Designing a nanobody against a DUF1659 protein

A phenylalanine sits on a strand of the target, a DUF1659 domain-containing protein from Clostridiaceae, with isoleucines and a lysine close by and an arginine on a nearby loop. The binder is a nanobody. All structures and binding changes here come from computer prediction, and none is measured in the lab.

Target sequence: MAVRDLKQSSTLLIKFKVGVDSRGNDIFKIINLRKVKTTAQHQDIYDVAQAIATLVDGTLSGVLRQDLAELINE

Starting nanobody: QVQLVESGGGSVQAGGSLRLSCAASGQTSSTALWGWFRQAPGKEREGVAALWRIGREPYYADSVKGRFTVSLDNAKNTVYLQMNSLKPEDTALYYCAAQVNSPYYSLSDDYFDYWGQGTQVTVSA

Co-folded model of the target and the binder:
Amino acid sequence: MAVRDLKQSSTLLIKFKVGVDSRGNDIFKIINLRKVKTTAQHQDIYDVAQAIATLVDGTLSGVLRQDLAELINE
Amino acid sequence: QVQLVESGGGSVQAGGSLRLSCAASGQTSSTALWGWFRQAPGKEREGVAALWRIGREPYYADSVKGRFTVSLDNAKNTVYLQMNSLKPEDTALYYCAAQVNSPYYSLSDDYFDYWGQGTQVTVSA
């Protein structure tokens, strides 16, 4: 009847500032969190990203959510 | 394992425009940061513009803000540098560069893993 997505996996990429290099440019770290619950809410994901950045004395600078989904016709 | 090939350089009069292209091939989906650098004869190479995979704000050097725009065409795996209102001091060899899959990233050129061969831009008065 109608095509819908069936989410199979969610992955986060979290970017945060962690320091300054010898030339005075900011140093960033990007971490990859796999196997995030596909039903996780965007706000909860962002709150987790902020908590991780804070835990390592970093400053959050970006969050990307990657979802893999099968398209199915039901 | 990214290969970068610049094109679009050339000669133009002051006030003119050029668009540089950087065709990327290989494992481009893992690129975290694209950068444009330039080097004039007798000067140190300097960062001109950069575009992060994650986050919204491109970086521009103060000397080019408002005149240059960096962008990415994902379908063509091509990074562009639109250069408007060109000045003679923009004359340089322009390089495209990329950082991929590293725990740490910076706009400093020693953090960039892959470099193109460069394309010459010459702006006459």

Numbering is sequential along each chain, with no antibody scheme. Each design mutates the parent, meaning the best nanobody so far. At the start, CDR2 residues W52 and I54 cover a patch including target K15, F28 and I30. In CDR3, Y105 forms a backbone hydrogen bond with target F28, and D109 a salt bridge with target R23.

1. Does W52Y/P103S reduce the binder's predicted affinity for the target? Yes, it reduces it sharply. The parent's W52 lies against target K15 and F28, while P103 in CDR3 only grazes target F28 and K29. The variant cannot be placed reliably. A smaller ring may cover this patch less well, though the serine could also matter.

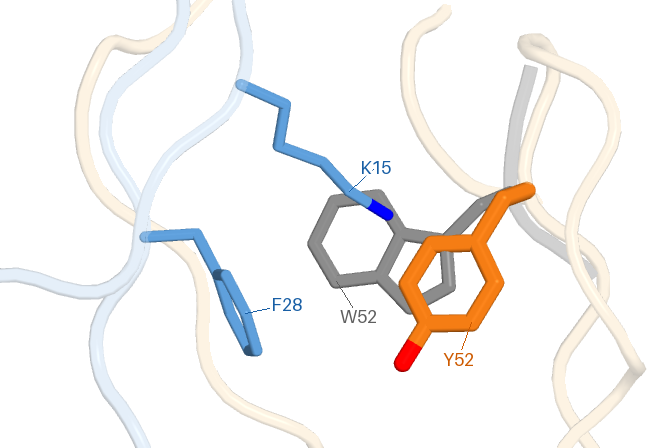
W52Y laid onto the parent's pose near target K15 and F28, with the old side chain gray, the new one orange and target residues blue. These views use one predicted model apiece and draw its polar contacts as dashes; only those that persist from model to model count as bonds in the text.

2. Does P103S/Y111F reduce affinity in the model? Yes, affinity seems to decrease. S103 skims target F28 and K29 as the proline did. F111, also in CDR3, stays marginally in touch with target D21 but no longer with I27. Such faint contacts hardly explain the loss.

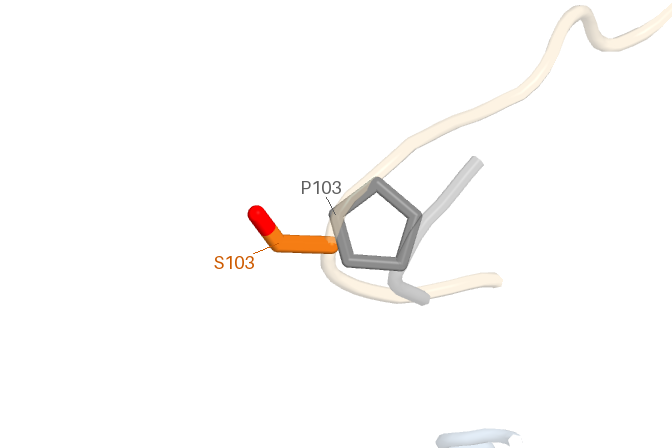
P103S, with no target residue close enough to be drawn.

3. Would L33S/W52Y be expected to bind more weakly than the parent, or more strongly? Much more weakly, most likely. L33 in CDR1 has no lasting contact with the target, whereas W52 meets target K15 and F28. Again no dependable complex emerges, which casts suspicion on the shared W52Y.

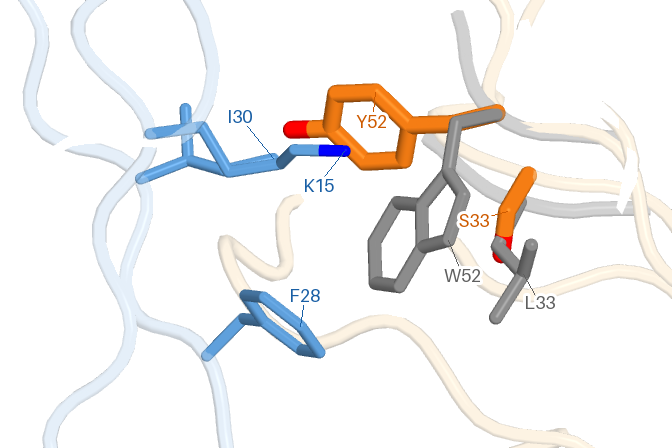
L33S/W52Y laid onto the parent's pose near target K15, F28 and I30.

4. Does W52Y/Y111F strengthen, weaken or preserve binding? It weakens it greatly, by this estimate, and the binder's position becomes uncertain. Y111 has little contact to lose, so the likelier cost is removing tryptophan's broad surface from target K15 and F28.

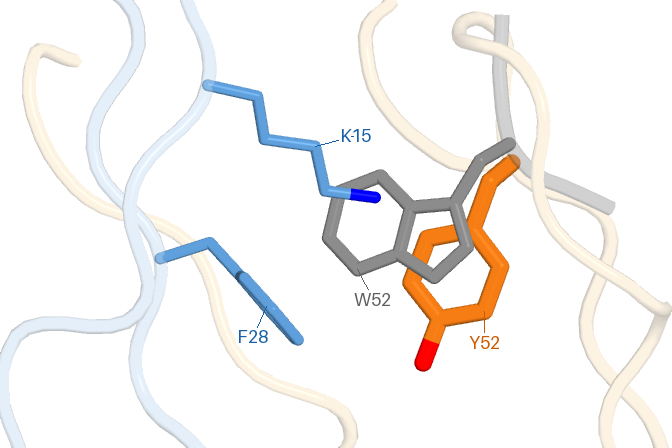
W52Y near target K15 and F28.

5. Does W52R/R53Y weaken or strengthen the modelled association? It weakens it severely. The parent's R53 in CDR2 only brushes target L13, L64 and Q66. Arginine at 52 would bring a positive charge beside target K15 in place of an aromatic ring, which may be why no convincing arrangement is found.

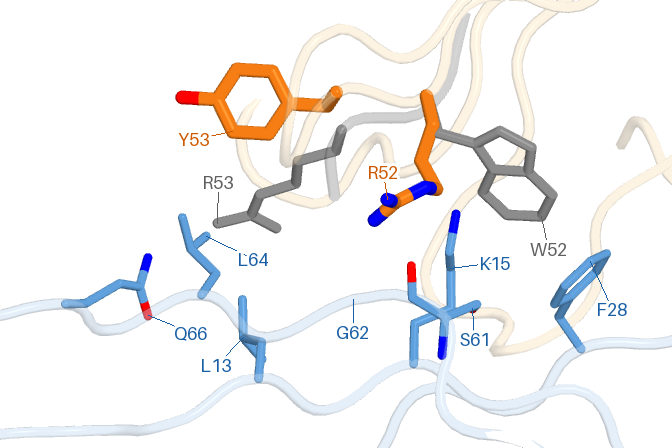
W52R/R53Y laid onto the parent's pose near target L13, K15, F28, L64 and Q66.

6. Does W52Y/Y105L reduce predicted affinity? No, it raises it, and this design becomes the parent. The binder shifts, and the two positions trade partners: Y52 now meets target I30, while L105 leaves I30 for target F28 and keeps its backbone hydrogen bond there. I54 gives up its hydrogen bond to target K15 and reaches target N32. E57 in CDR2 meets target K15, and framework E46 meets target R23. Tyrosine at 52 apparently works when leucine takes over the hydrophobic contact with F28.

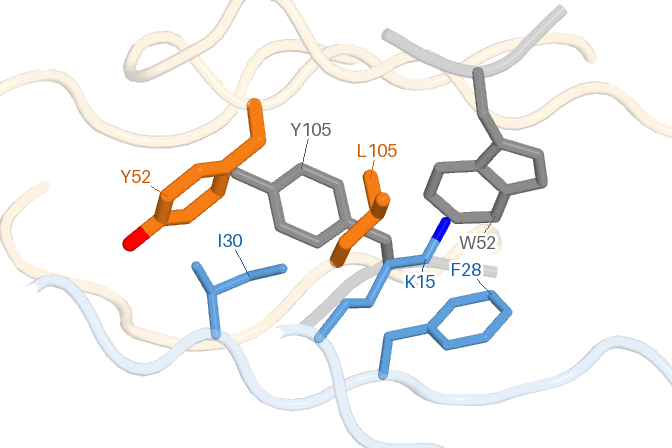
W52Y/Y105L near target K15, F28 and I30.

7. Does Y59W/P103E reduce affinity in the model? Yes, affinity seems to fall steeply. In the new parent, Y59 in CDR2 rests against target N25, D26 and F28 and hydrogen-bonds to the D26 backbone. The bulkier W59 holds none of these. E103 retains the backbone bond to target I30 but loses the proline's contact with target K29, despite their opposite charges. The binder slides toward its starting arrangement, and E46 leaves target R23.

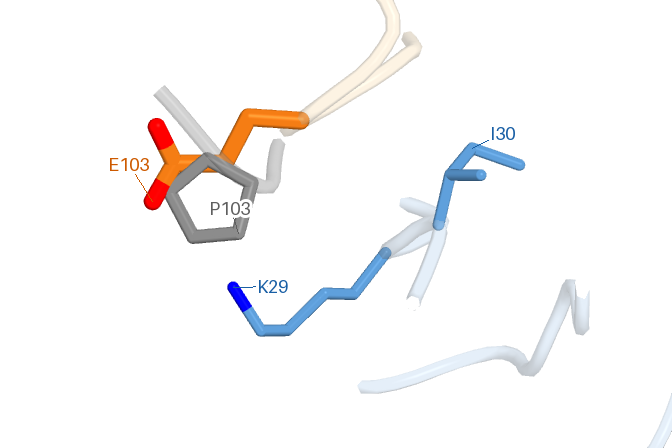
P103E near target K29 and I30.

8. Would Y52Q/Y59N be expected to bind more weakly or more strongly? More weakly, most likely. Q52 still lies against target I30, but N59 only grazes target D26 and F28 and makes no hydrogen bond. Asparagine is probably too short to stand in for tyrosine here.

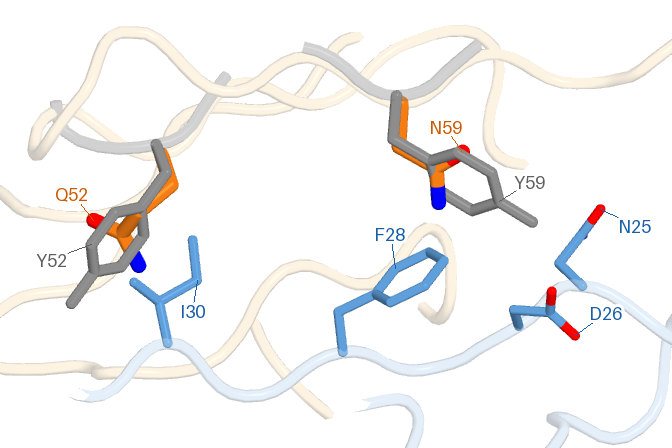
Y52Q/Y59N near target N25, D26, F28 and I30.

9. Does P103G/Y104F strengthen, weaken or preserve binding? It weakens it greatly, by this estimate. Both original CDR3 residues lean on target K29, and P103 also pairs its backbone with target I30. The variant has no trustworthy placement. Glycine may loosen the loop, or the lost tyrosine hydroxyl may matter.

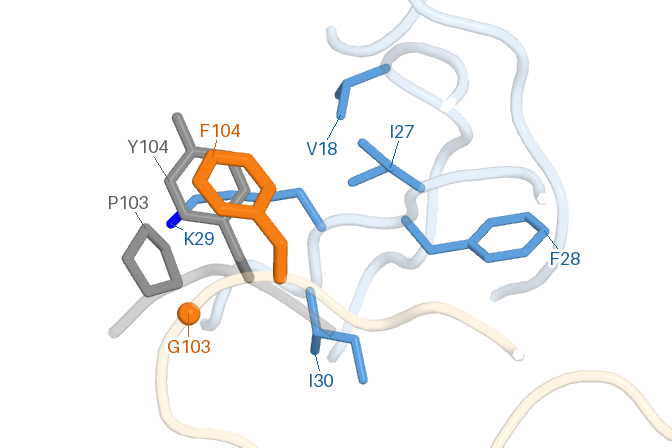
P103G/Y104F near target V18, I27, F28, K29 and I30.

10. Does S108G/Y111L weaken or strengthen the modelled association? It weakens it markedly, leaving the docking uncertain. In the parent's CDR3, S108 touches target D21 and Y111 covers target I27. Shrinking both side chains plausibly removes support along this edge of the site.

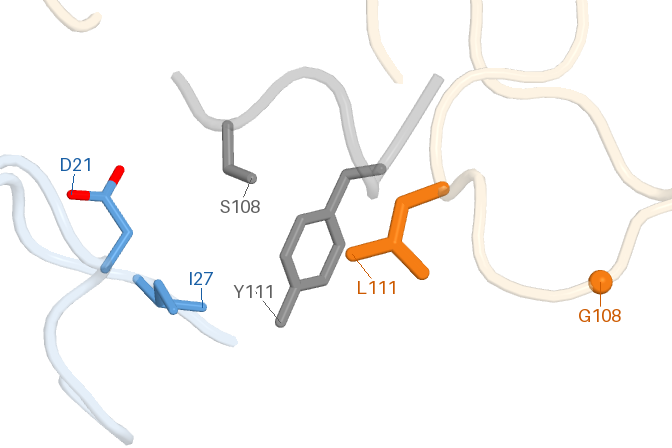
S108G/Y111L laid onto the parent's pose near target D21 and I27.

11. Does Y52R/I54G reduce predicted affinity? No, it leaves it about as is, and the parent stays. R52 keeps the contact with target I30, presumably through its aliphatic stem. G54 loses target L13 and N32, and E57 leaves target K15, while framework E44 gains a backbone hydrogen bond to target R23 and S106 meets target I27. These gains may offset the losses.

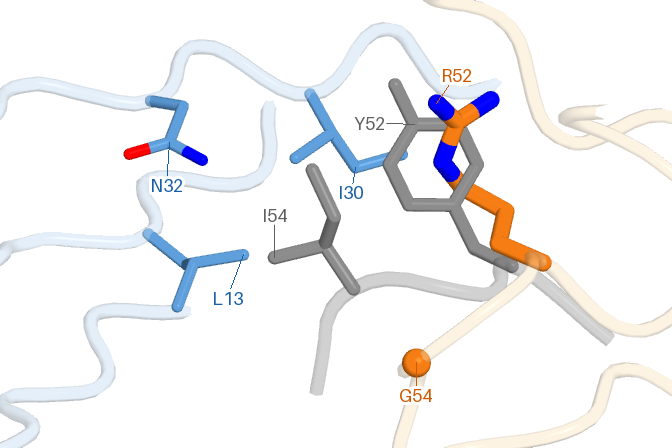
Y52R/I54G near target L13, I30 and N32.

12. Does I54V/Y59R reduce affinity in the model? Yes, affinity seems to drop sharply, and no reliable complex forms. The previous design tolerates losing the whole side chain at 54, so trimming it to valine is the lesser suspect. Losing the Y59 ring against target N25, D26 and F28 probably costs more.

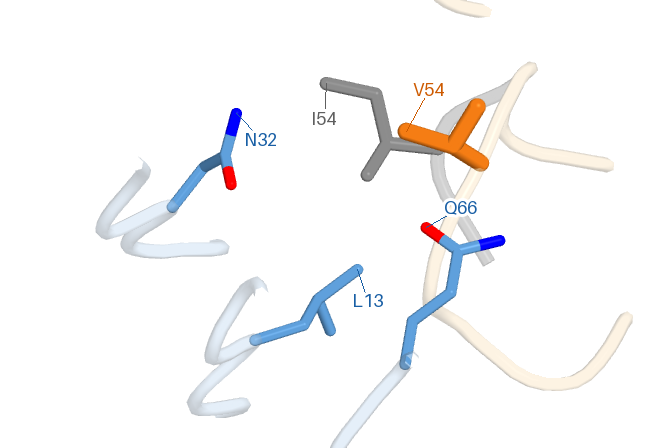
I54V laid onto the parent's pose near target L13, N32 and Q66.

13. Would S106I/L107G be expected to bind more weakly or more strongly? Far more weakly, most likely. In the parent's CDR3, S106 just reaches target D26 and I27, and L107 rests on target N25. The variant cannot be positioned with confidence. Isoleucine might crowd the strand, while glycine removes a contact and adds flexibility.

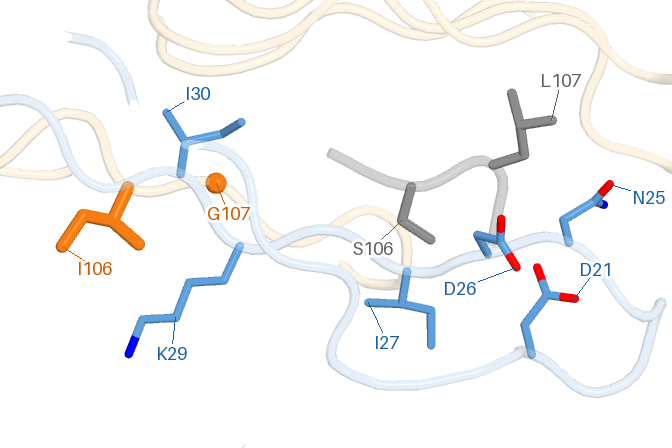
S106I/L107G laid onto the parent's pose near target D21, N25, D26 and I27.

14. Does E57I/P103S strengthen, weaken or preserve binding? It strengthens it, by this estimate, and this design becomes the parent. Position 57 trades a salt bridge with target K15 for hydrophobic contacts with target I30 and L64. S103 keeps the proline's contact with target K29 and backbone bond to I30, and adds a hydrogen bond to K29. Either mutation could supply the gain. P103S appears in two losing designs built on the starting nanobody, so its value may depend on the shifted pose.

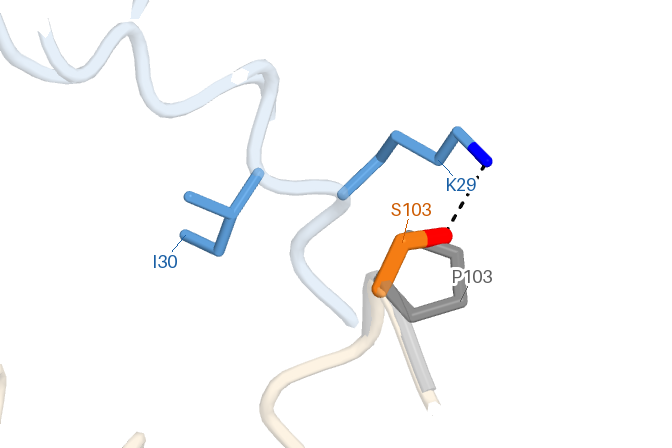
P103S near target K29 and I30.

15. Does R56G/P58T weaken or strengthen the modelled association? It does neither to any clear degree, and the parent stays. Neither CDR2 position has a persistent contact with the target before or after, which likely explains the tolerance.

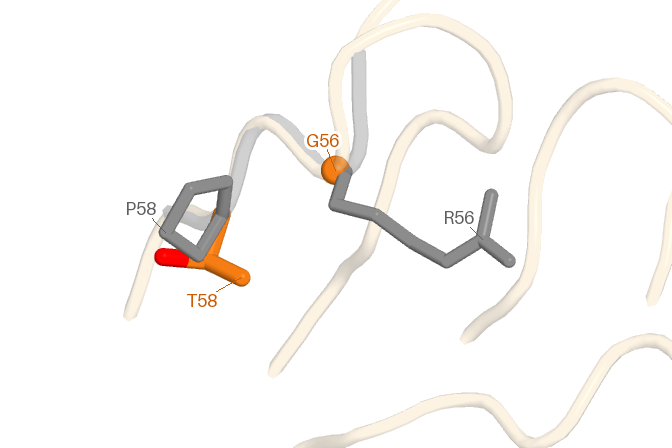
R56G/P58T, with no target residue near enough to be drawn.

16. Does G55N/Y59L reduce predicted affinity? Yes, it reduces it greatly. N55 in CDR2 makes fuller contact with target L13 and Q66 than glycine does and hydrogen-bonds to Q66. L59, however, keeps only target F28, losing N25 and the hydrogen bond to D26. E46 also loses its salt bridge with target R23, and L105 comes off target F28. The new contacts apparently cannot make up for this.

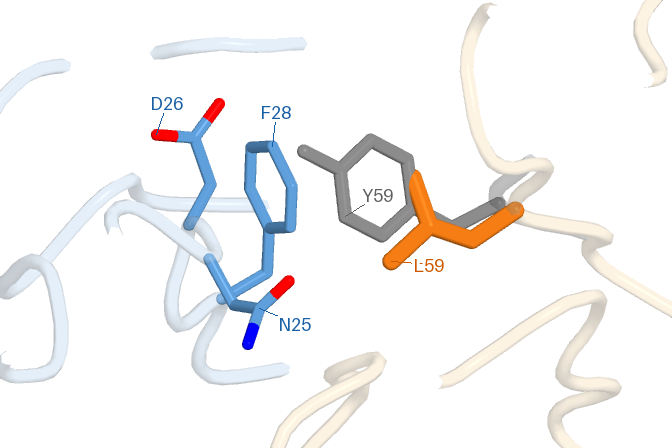
Y59L near target N25, D26 and F28.

17. Does I54F/Y59V reduce affinity in the model? Yes, affinity seems to decrease. Although larger than isoleucine, F54 only brushes target L13 and N32. V59 keeps just a trace of contact with target F28, and the salt bridge between E46 and target R23 again disappears. Valine has neither tyrosine's reach nor its hydroxyl, a likely part of the loss.

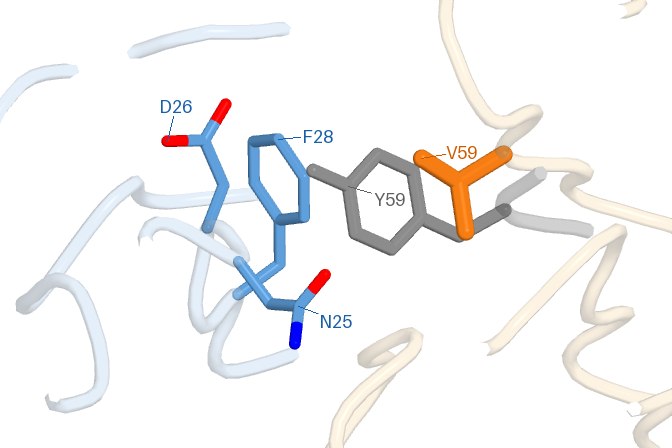
Y59V near target N25, D26 and F28.

18. Would I54S/L105F be expected to bind more weakly or more strongly? Much more weakly, most likely. S54 hydrogen-bonds to target N32 but gives up target L13. F105 keeps the backbone bond and touches both target F28 and I30, yet Y59 loses target N25 and E46 loses target R23. An aromatic ring at 105, like the original tyrosine, may seat the binder less favorably, though the serine's share is unknown.

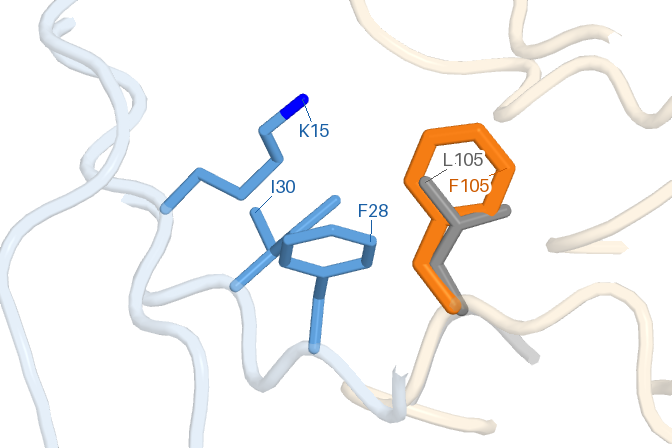
L105F near target K15, F28 and I30.

The best design overall is number 14, which carries W52Y/E57I/P103S/Y105L. It has a confidently modelled interface and is predicted to bind far better than the starting nanobody.

Final sequence: QVQLVESGGGSVQAGGSLRLSCAASGQTSSTALWGWFRQAPGKEREGVAALYRIGRIPYYADSVKGRFTVSLDNAKNTVYLQMNSLKPEDTALYYCAAQVNSSYLSLSDDYFDYWGQGTQVTVSA

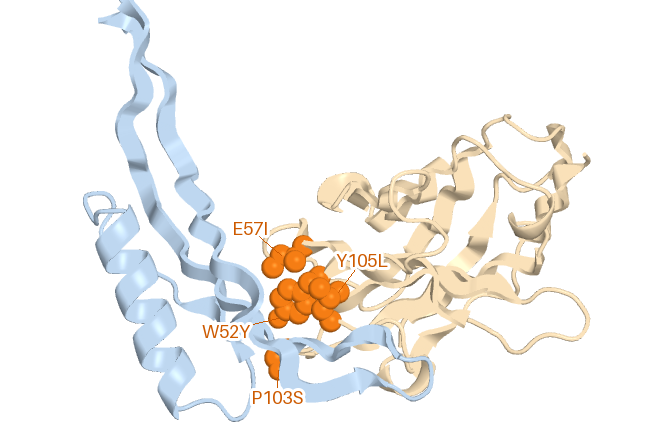
The final complex, with the target pale blue, the binder pale orange and side chains that differ from the start as orange spheres.

For this target, the predictions favor a CDR3 whose backbone pairs with target F28 and I30 through positions 105 and 103. They favor leucine at 105 against target F28, together with tyrosine at 52 against target I30, although arginine can also make that contact. Isoleucine at 57 against target I30 and L64 is favored jointly with serine at 103, which hydrogen-bonds to target K29. Tyrosine at 59 spans target N25, D26 and F28, and every design that replaces it fares worse, though always with a second mutation. Acidic framework residues E44 and E46 meet target R23, while Y104, L107, S108 and Y111 line target K29, N25, D21 and I27.

Positions 56 and 58 appear tolerant, and 54 may be too. The predictions argue against replacing Y59, putting glycine into the contacting stretch of CDR3, restoring an aromatic ring at 105, or gaining local contacts at the cost of the salt bridge between E46 and target R23.